# Binding the cell shape determination protein CcmA

The starting design is a 77-residue minibinder that lays its second strand along a strand of CcmA from the Patescibacteria group, possibly one domain of the full protein.

Target: MAMIINIWPLNEVGMLFKSERQKNIEGVDTIIGPTVSVEGNFKGDGNIIVEGEVKGNLKTKGYLKATESSNIIANITAGSAEIAGQLIGNAKIKENLDIKESALIQGDIETGMITVAYGAVINGNLKMKGGAVEKASEVIGEAGEEKK

Starting design: GYRELTIPENTLRSLSPEEIEEARRIGRRLMREPPPPGSVLTLRYDEDGNVVAAYSDDISPEDARAFAIALLYGVRQ

Computed backbone of the complex, before any changes:
């Protein structure tokens, strides 16, 4: 049964361990499976699920889901994203970023709104658009604030 | 359940470097010694530029506030 899927046009072969993903791929354009490692510049307009390894750059206008098994060594750009695996690189998310408890992120994040599950590890800078923190960081660098 | 707190724009703007670093210290501790699974913190800006943090009620308001500040100013090793 598992050997039937030695062939690589995975979207055409239905007997995958991830049949739920196949049944739910309406609106999902790409699935990078857990045993897959790819390197390069990847661009799309649709929803992407990453369960394996991606190196380079990954860009979509849609939703990016990086599962717990994912290992992304890349800069990512997405409309919205959910990250449960490892990300080494920068993330630029237009709207919502959801970071799950198993996530390990090393790099800078820019997003509109962020949800962080406790347990996640984030090492880097977070920038949220339209916020006072951009101004507060600039103020810290201005004149010497009076402090006692 | 969930609770909310608001960090006003003027409060964020007036944080001293010492206050920011203390928040970072608490944030790093929370990452090393996390509360039970299922606890989350959601950050967004409201219309006035204030930060609204929605957090799981098994986390103290003080810890949630510190974590929010740490994330906004950047968590470092």
């Amino acid at each position: 049964m598992a050997m039937i899927i030695n062939i690589w046009p995975l979207n055409e072969v239905g007997m995958l361990f991830k049949s739920e993903r196949q049944k739910n791929i309406e609106g999902v354009d790409t699935i990078i499976g857990p045993t897959v490692s790819v390197e390069g510049n990847f661009k799309g307009d649709g929803n992407i699920i990453v369960e394996g390894e991606v190196k380079g750059n990954l860009k979509t206008k849609g939703y990016l889901k990086a599962t717990e098994s994912s290992n992304i060594i890349a800069n990512i750009t997405a409309g919205s994203a959910e990250i449960a695996g490892q990300l080494i690189g920068n993330a630029k998310i237009k709207e919502n970023l959801d970071i799950k408890e198993s996530a390990l992120i090393q790099g800078d994040i820019e997003t509109g709104m962020i949800t962080v599950a406790y347990g996640a590890v984030i090492n880097g800078n977070l920038k949220m658009k339209g916020g006072a923190v951009e101004k507060a960081s600039e103020v810290i660098g201005e004149a010497g604030e009076e402090k006692k | 359940g969930y609770r909310e707190l608001t960090i006003p724009e003027n409060t964020l703007r007036s944080l001293s470097p010492e206050e920011i670093e203390e928040a970072r210290r608490i944030g790093r501790r929370l990452m090393r010694e996390p509360p039970p699974p299922g606890s989350v913190l959601t950050l967004r800006y409201d219309e006035d530029g204030n930060v609204v943090a929605a957090y799981s009620d098994d986390i103290s308001p003080e810890d949630a506030r510190a974590f929010a500040i740490a994330l906004l100013y950047g968590v470092r090793q």

Binder Ser39, Leu41 and Leu43 form backbone hydrogen bonds with target Tyr118, Val116 and Ile114, respectively. Several binder side chains gather around Tyr118, while binder Tyr45 reaches target Met128. All structures and outcomes here are computed, with each effect inferred by comparing predicted complexes, and none is measured. Each round alters the working design, the best so far.

## Round 1: L41R

Binder Leu41, in the second strand, bonds to the backbone of target Val116 and rests against Tyr118. Given L41R, the variant is expected to fall far short of the working design in binding. No reliable complex emerges, probably because a charged side chain suits these largely nonpolar neighbors poorly.

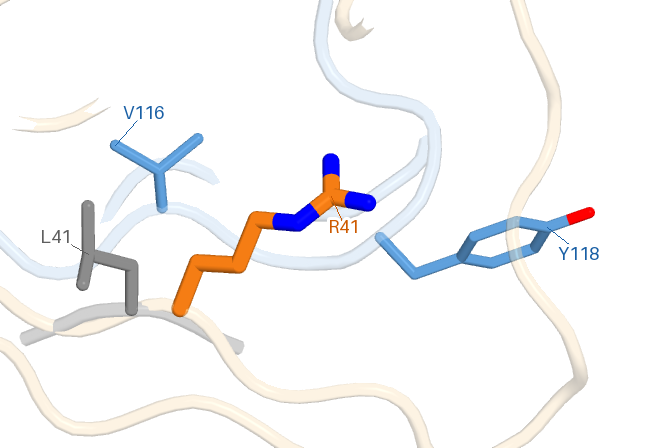
L41R beside target Val116 and Tyr118, with the old side chain gray, the new one orange and target residues blue. Throughout, dashed lines are the polar contacts of just the one model drawn; the text counts only contacts that most of the models share.

## Round 2: L30A/L43F

Binder Leu30, in the second helix, touches target Tyr118, and the strand residue Leu43 lies against target Ile114 and Met128. The pair seems to diminish predicted affinity sharply, leaving no dependable pose. Alanine may give up useful contact, or phenylalanine may crowd its site.

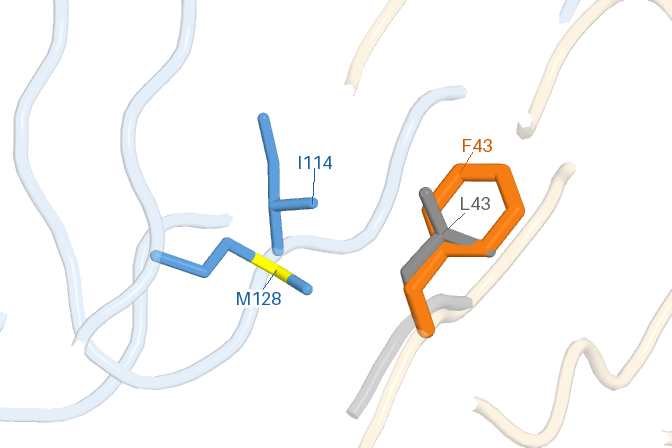
L43F, overlaid on the earlier pose, with target Ile114 and Met128.

## Round 3: P35Y/F67L

Binder Pro35, in a loop, touches target Tyr118, while Phe67, in the third helix, meets both Val116 and Tyr118. On the matter of P35Y/F67L, modelled binding is essentially unaffected, so the working design stands.

Both new residues touch Tyr118, but Leu67 misses Val116. The pose shifts, and new hydrogen bonds to Tyr118 from binder Val40 and Ser56 may offset the losses.

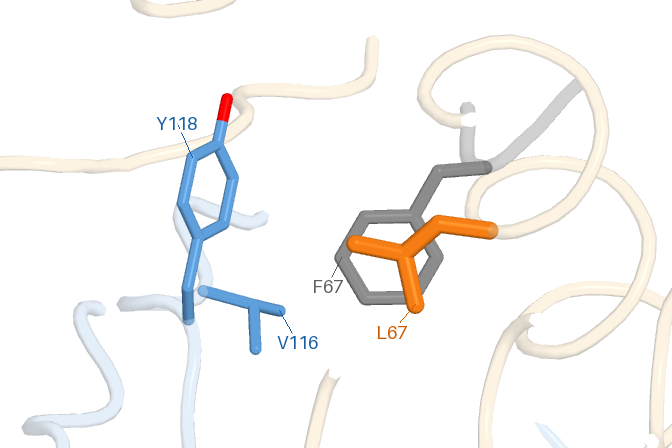
F67L with target Val116 and Tyr118.

## Round 4: S16Q/G49I

Neither binder Ser16, in a loop, nor Gly49, in the third strand, has a steady target contact. At a glance, the pair looks binding-neutral in the prediction, and it is not kept. Although the pose moves, both replacements stay clear of the target, which likely explains the indifference.

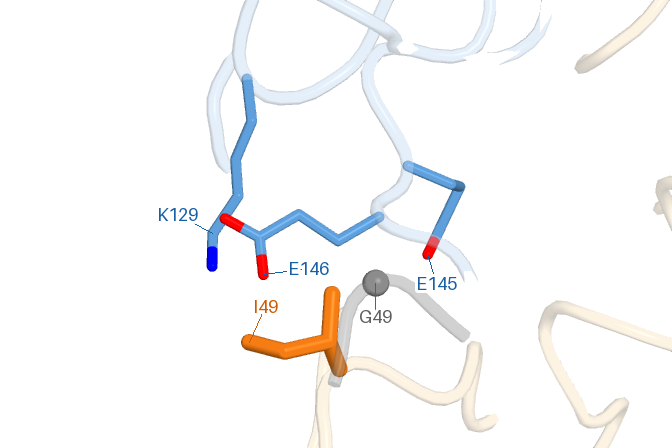
G49I with target Lys129, Glu145 and Glu146.

## Round 5: L43K

Binder Leu43 pairs with the backbone of target Ile114 and nestles against that residue and Met128. The computed call on L43K is strongly unfavorable. The binder finds no convincing placement, suggesting that this hydrophobic site resists burying a charge.

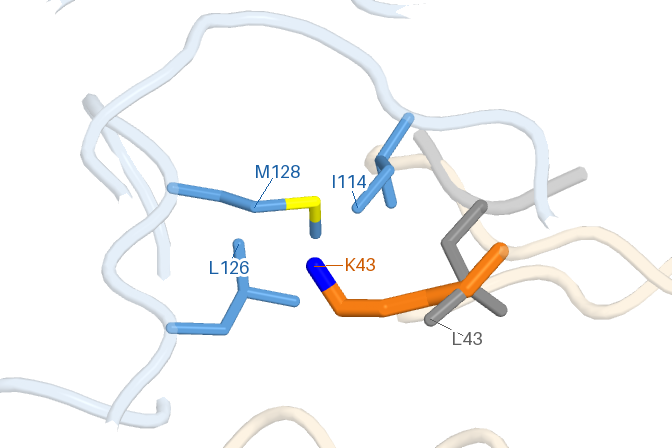
L43K, overlaid on the earlier pose, with target Ile114, Leu126 and Met128.

## Round 6: Y45R/I59V

Binder Tyr45, in the second strand, lies across target Met128 through Gly131, and Ile59, in a loop, touches Tyr118. Modelling Y45R/I59V suggests much better binding, and this becomes the working design.

In a shifted pose, Arg45 hydrogen-bonds to the Met128 backbone while packing against Met128, Gly130 and Gly131. Val59 still meets Tyr118. The new bond, the smaller loop residue or both could account for the gain.

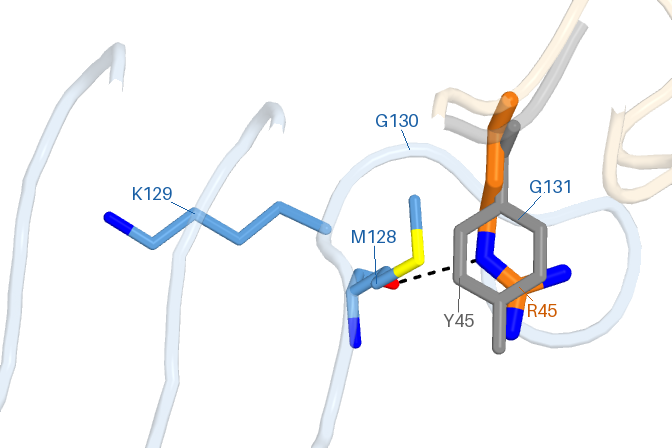
Y45R with target Met128 through Gly131, the old binder overlaid on the new pose.

## Round 7: R45V/F67I

Binder Arg45 bonds to the backbone of target Met128, and Phe67 spans Val116 and Tyr118. With R45V/F67I, the variant is expected to bind far less well than the working design.

Val45 keeps the packing, but its side chain cannot form the hydrogen bond. Ile67 loses Val116, and a backbone bond between binder Leu71 and target Leu126 disappears. Leu67 also lost Val116 without an overall penalty, so that loss alone is an unlikely explanation.

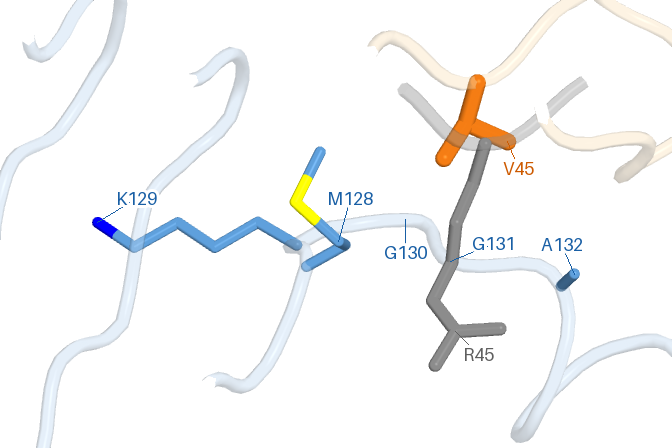
R45V with target Met128 through Ala132.

## Round 8: L41W

In the working design, binder Leu41's only steady contact is its backbone bond with target Val116. L41W seems to reduce predicted affinity greatly.

Trp41 retains the bond and adds packing on Val116 and Tyr118, yet binder Val40 loses target Thr115 and Leu72 loses Met128. With other contacts gained too, the cause is unclear, though the large ring may disturb the fit.

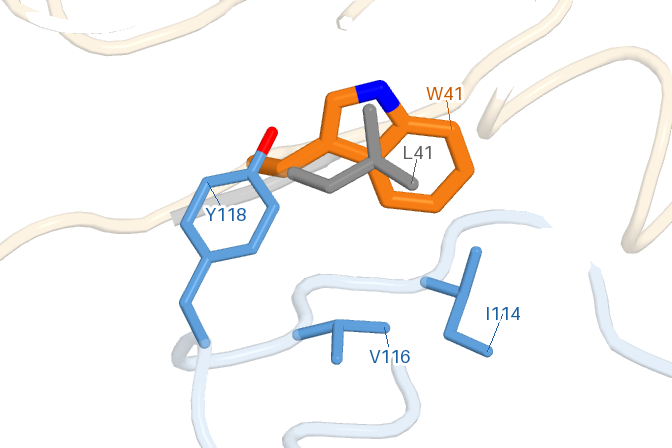
L41W with target Ile114, Val116 and Tyr118.

## Round 9: P35F/F67V

Binder Pro35 and Phe67 both touch target Tyr118, and Phe67 also reaches Val116. With P35F/F67V, modelled binding suffers badly.

Phe35 stays on Tyr118, but Val67 has no lasting target contact. Binder Leu30 and Pro34 leave Tyr118, and Met31 leaves Ile122. The cluster around Tyr118 appears to loosen, though neither change can be singled out.

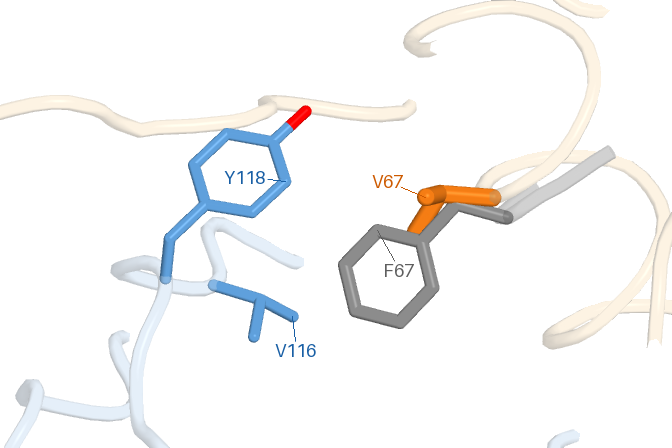
F67V with target Val116 and Tyr118.

## Round 10: R13S

Binder Arg13, in the first helix, now only grazes target Val133 and Ser137. R13S looks neutral for predicted binding and is not carried forward. Serine makes no steady contact, so the arginine was probably contributing little.

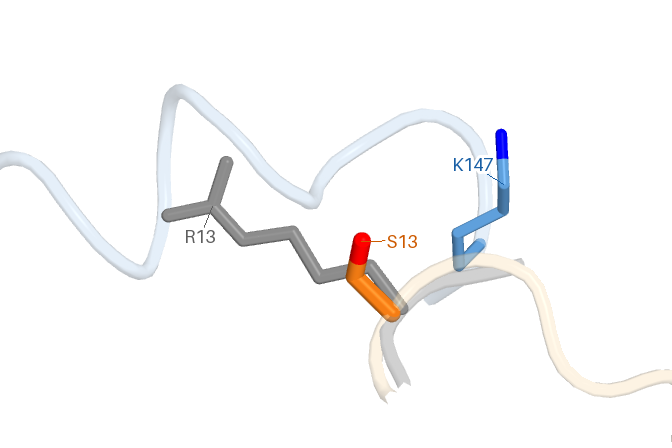
R13S with target Lys147, the old binder overlaid on the new pose.

## Round 11: V59I

Binder Val59 sits against target Tyr118, and this change restores the starting residue. The computed verdict on V59I is unfavorable.

Ile59 also touches Tyr118, and binder Leu41 gains contact with it as the pose shifts, so the contacts do not explain the decline. This single change does suggest that valine contributed to the gain in round 6, perhaps by fitting a tight space.

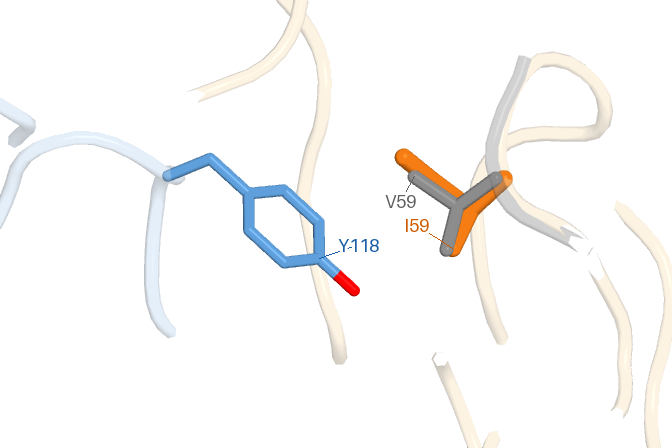
V59I with target Tyr118, the old binder overlaid on the new pose.

## Round 12: L43V/R44I

Binder Leu43 contacts target Ile114 and Met128, and its strand neighbor Arg44 leans on Met113. The prediction for L43V/R44I suggests far poorer binding, with no trustworthy pose. Valine may be too short to fill leucine's place, although losing Arg44 could also matter.

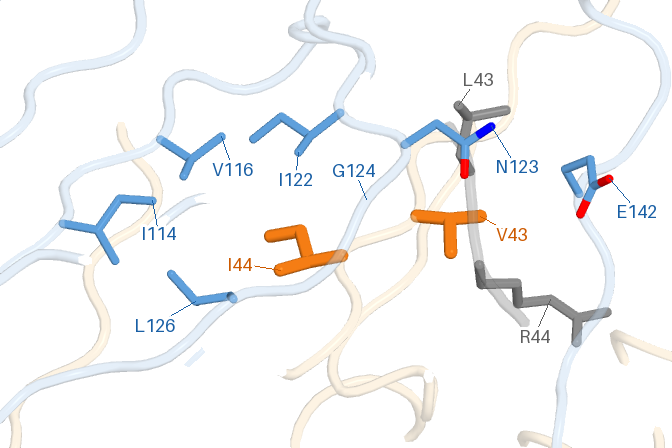
L43V/R44I with target residues including Ile114, Val116, Ile122 and Leu126.

## Round 13: V40F/L43Y

Binder Val40 lies along target Thr115, Val116 and Ala117, while Leu43 holds Ile114 and Met128. Given V40F/L43Y, the variant is expected to trail the working design by a wide margin. The model cannot place it with confidence, and either aromatic ring might obstruct the close pairing of the strands.

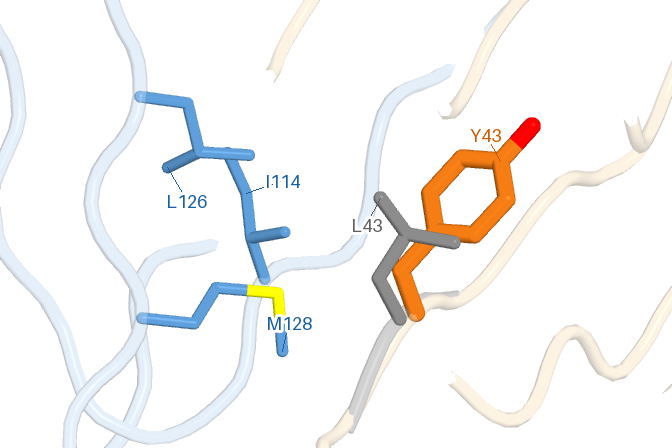
L43Y, overlaid on the earlier pose, with target Ile114, Leu126 and Met128.

## Round 14: P35R/S39F

The binder loop residues Pro35 and Ser39 both touch target Tyr118, and Ser39 also bonds to its backbone. P35R/S39F seems to weaken predicted affinity severely.

Arg35 keeps contact with Tyr118, but Phe39 loses the bond and only brushes Val116 through Tyr118. Binder Leu30, Met31 and Pro34 lose the same contacts as in round 9. Both rounds replace Pro35, which may help shape the loop, although Tyr35 was tolerated alongside Leu67.

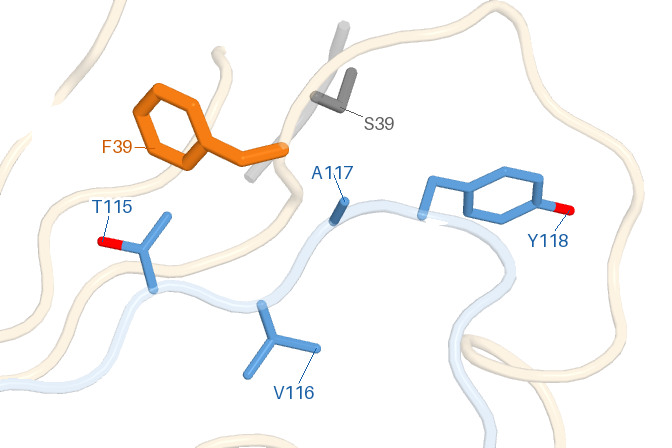
S39F with target Thr115 through Tyr118.

## Round 15: M31Q

Binder Met31, in the second helix, rests on target Val121 and Ile122. With M31Q, modelled binding improves, and the variant becomes the working design.

Gln31 trades that packing for a hydrogen bond to the backbone of target Ala120, whose loop plausibly suits an amide partner. Binder Leu41 gains contact with Tyr118 and Leu71 with Val116, although Ser39 loses its backbone bond.

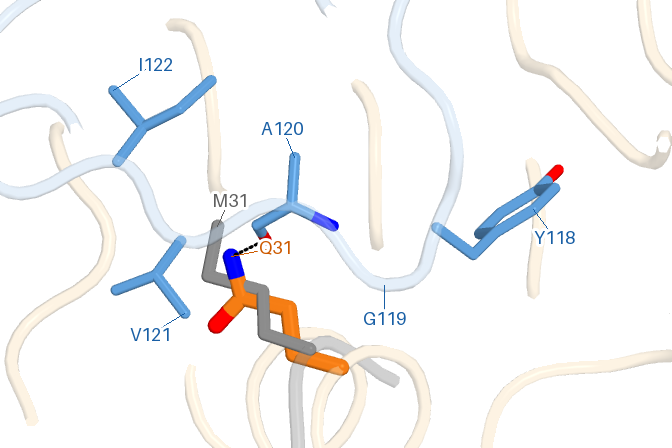
M31Q with target Tyr118 through Ile122.

## Round 16: S56D/V75F

Binder Ser56, in the third strand, has no steady target contact, and Val75, in a loop, skims target Ile122, Asn123 and Gly124. The pair seems to help predicted binding and is kept. Asp56 remains off the target and Phe75 only grazes Ile122 and Asn123, so the contacts leave the gain unexplained.

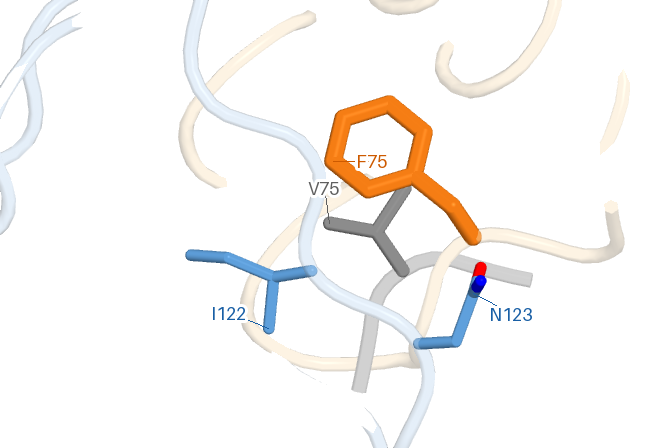
V75F with target Ile122 and Asn123.

## What the target wants

The best design overall carries M31Q/Y45R/S56D/I59V/V75F. It has a confidently modelled interface and is predicted to bind far better than the start.

Final design: GYRELTIPENTLRSLSPEEIEEARRIGRRLQREPPPPGSVLTLRRDEDGNVVAAYDDDVSPEDARAFAIALLYGFRQ

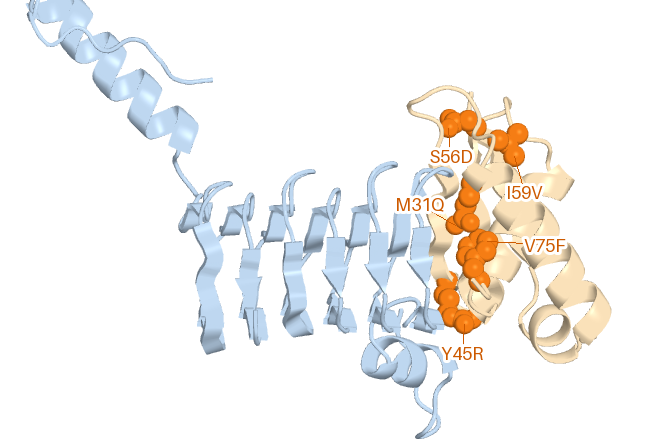
The final complex, with the target pale blue, the binder pale orange and side chains that differ from the start as orange spheres.

The predictions favor a binder strand paired with target Ile114 and Val116, with leucine at binder positions 41 and 43. Arginine and tryptophan fare badly at 41, as does lysine at 43. Phenylalanine, tyrosine and valine at 43 also fare badly, though each came with a second change.

Around target Tyr118, they favor a close nonpolar cluster of binder Leu30, Pro34, Pro35, Leu41, Val59 and Phe67, with valine preferred to isoleucine at 59. Small Ser39 and Val40 are safest kept, and isoleucine or valine at 67 is best avoided, although that evidence comes from paired changes.

On either side of this core, the favored design offers hydrogen bonds to the target backbone, from Gln31 to Ala120 and from Arg45 to Met128, with only the glutamine's benefit shown by a single change. Asp56 and Phe75 are supported only as a pair, while binder positions 13, 16 and 49 appear to matter little.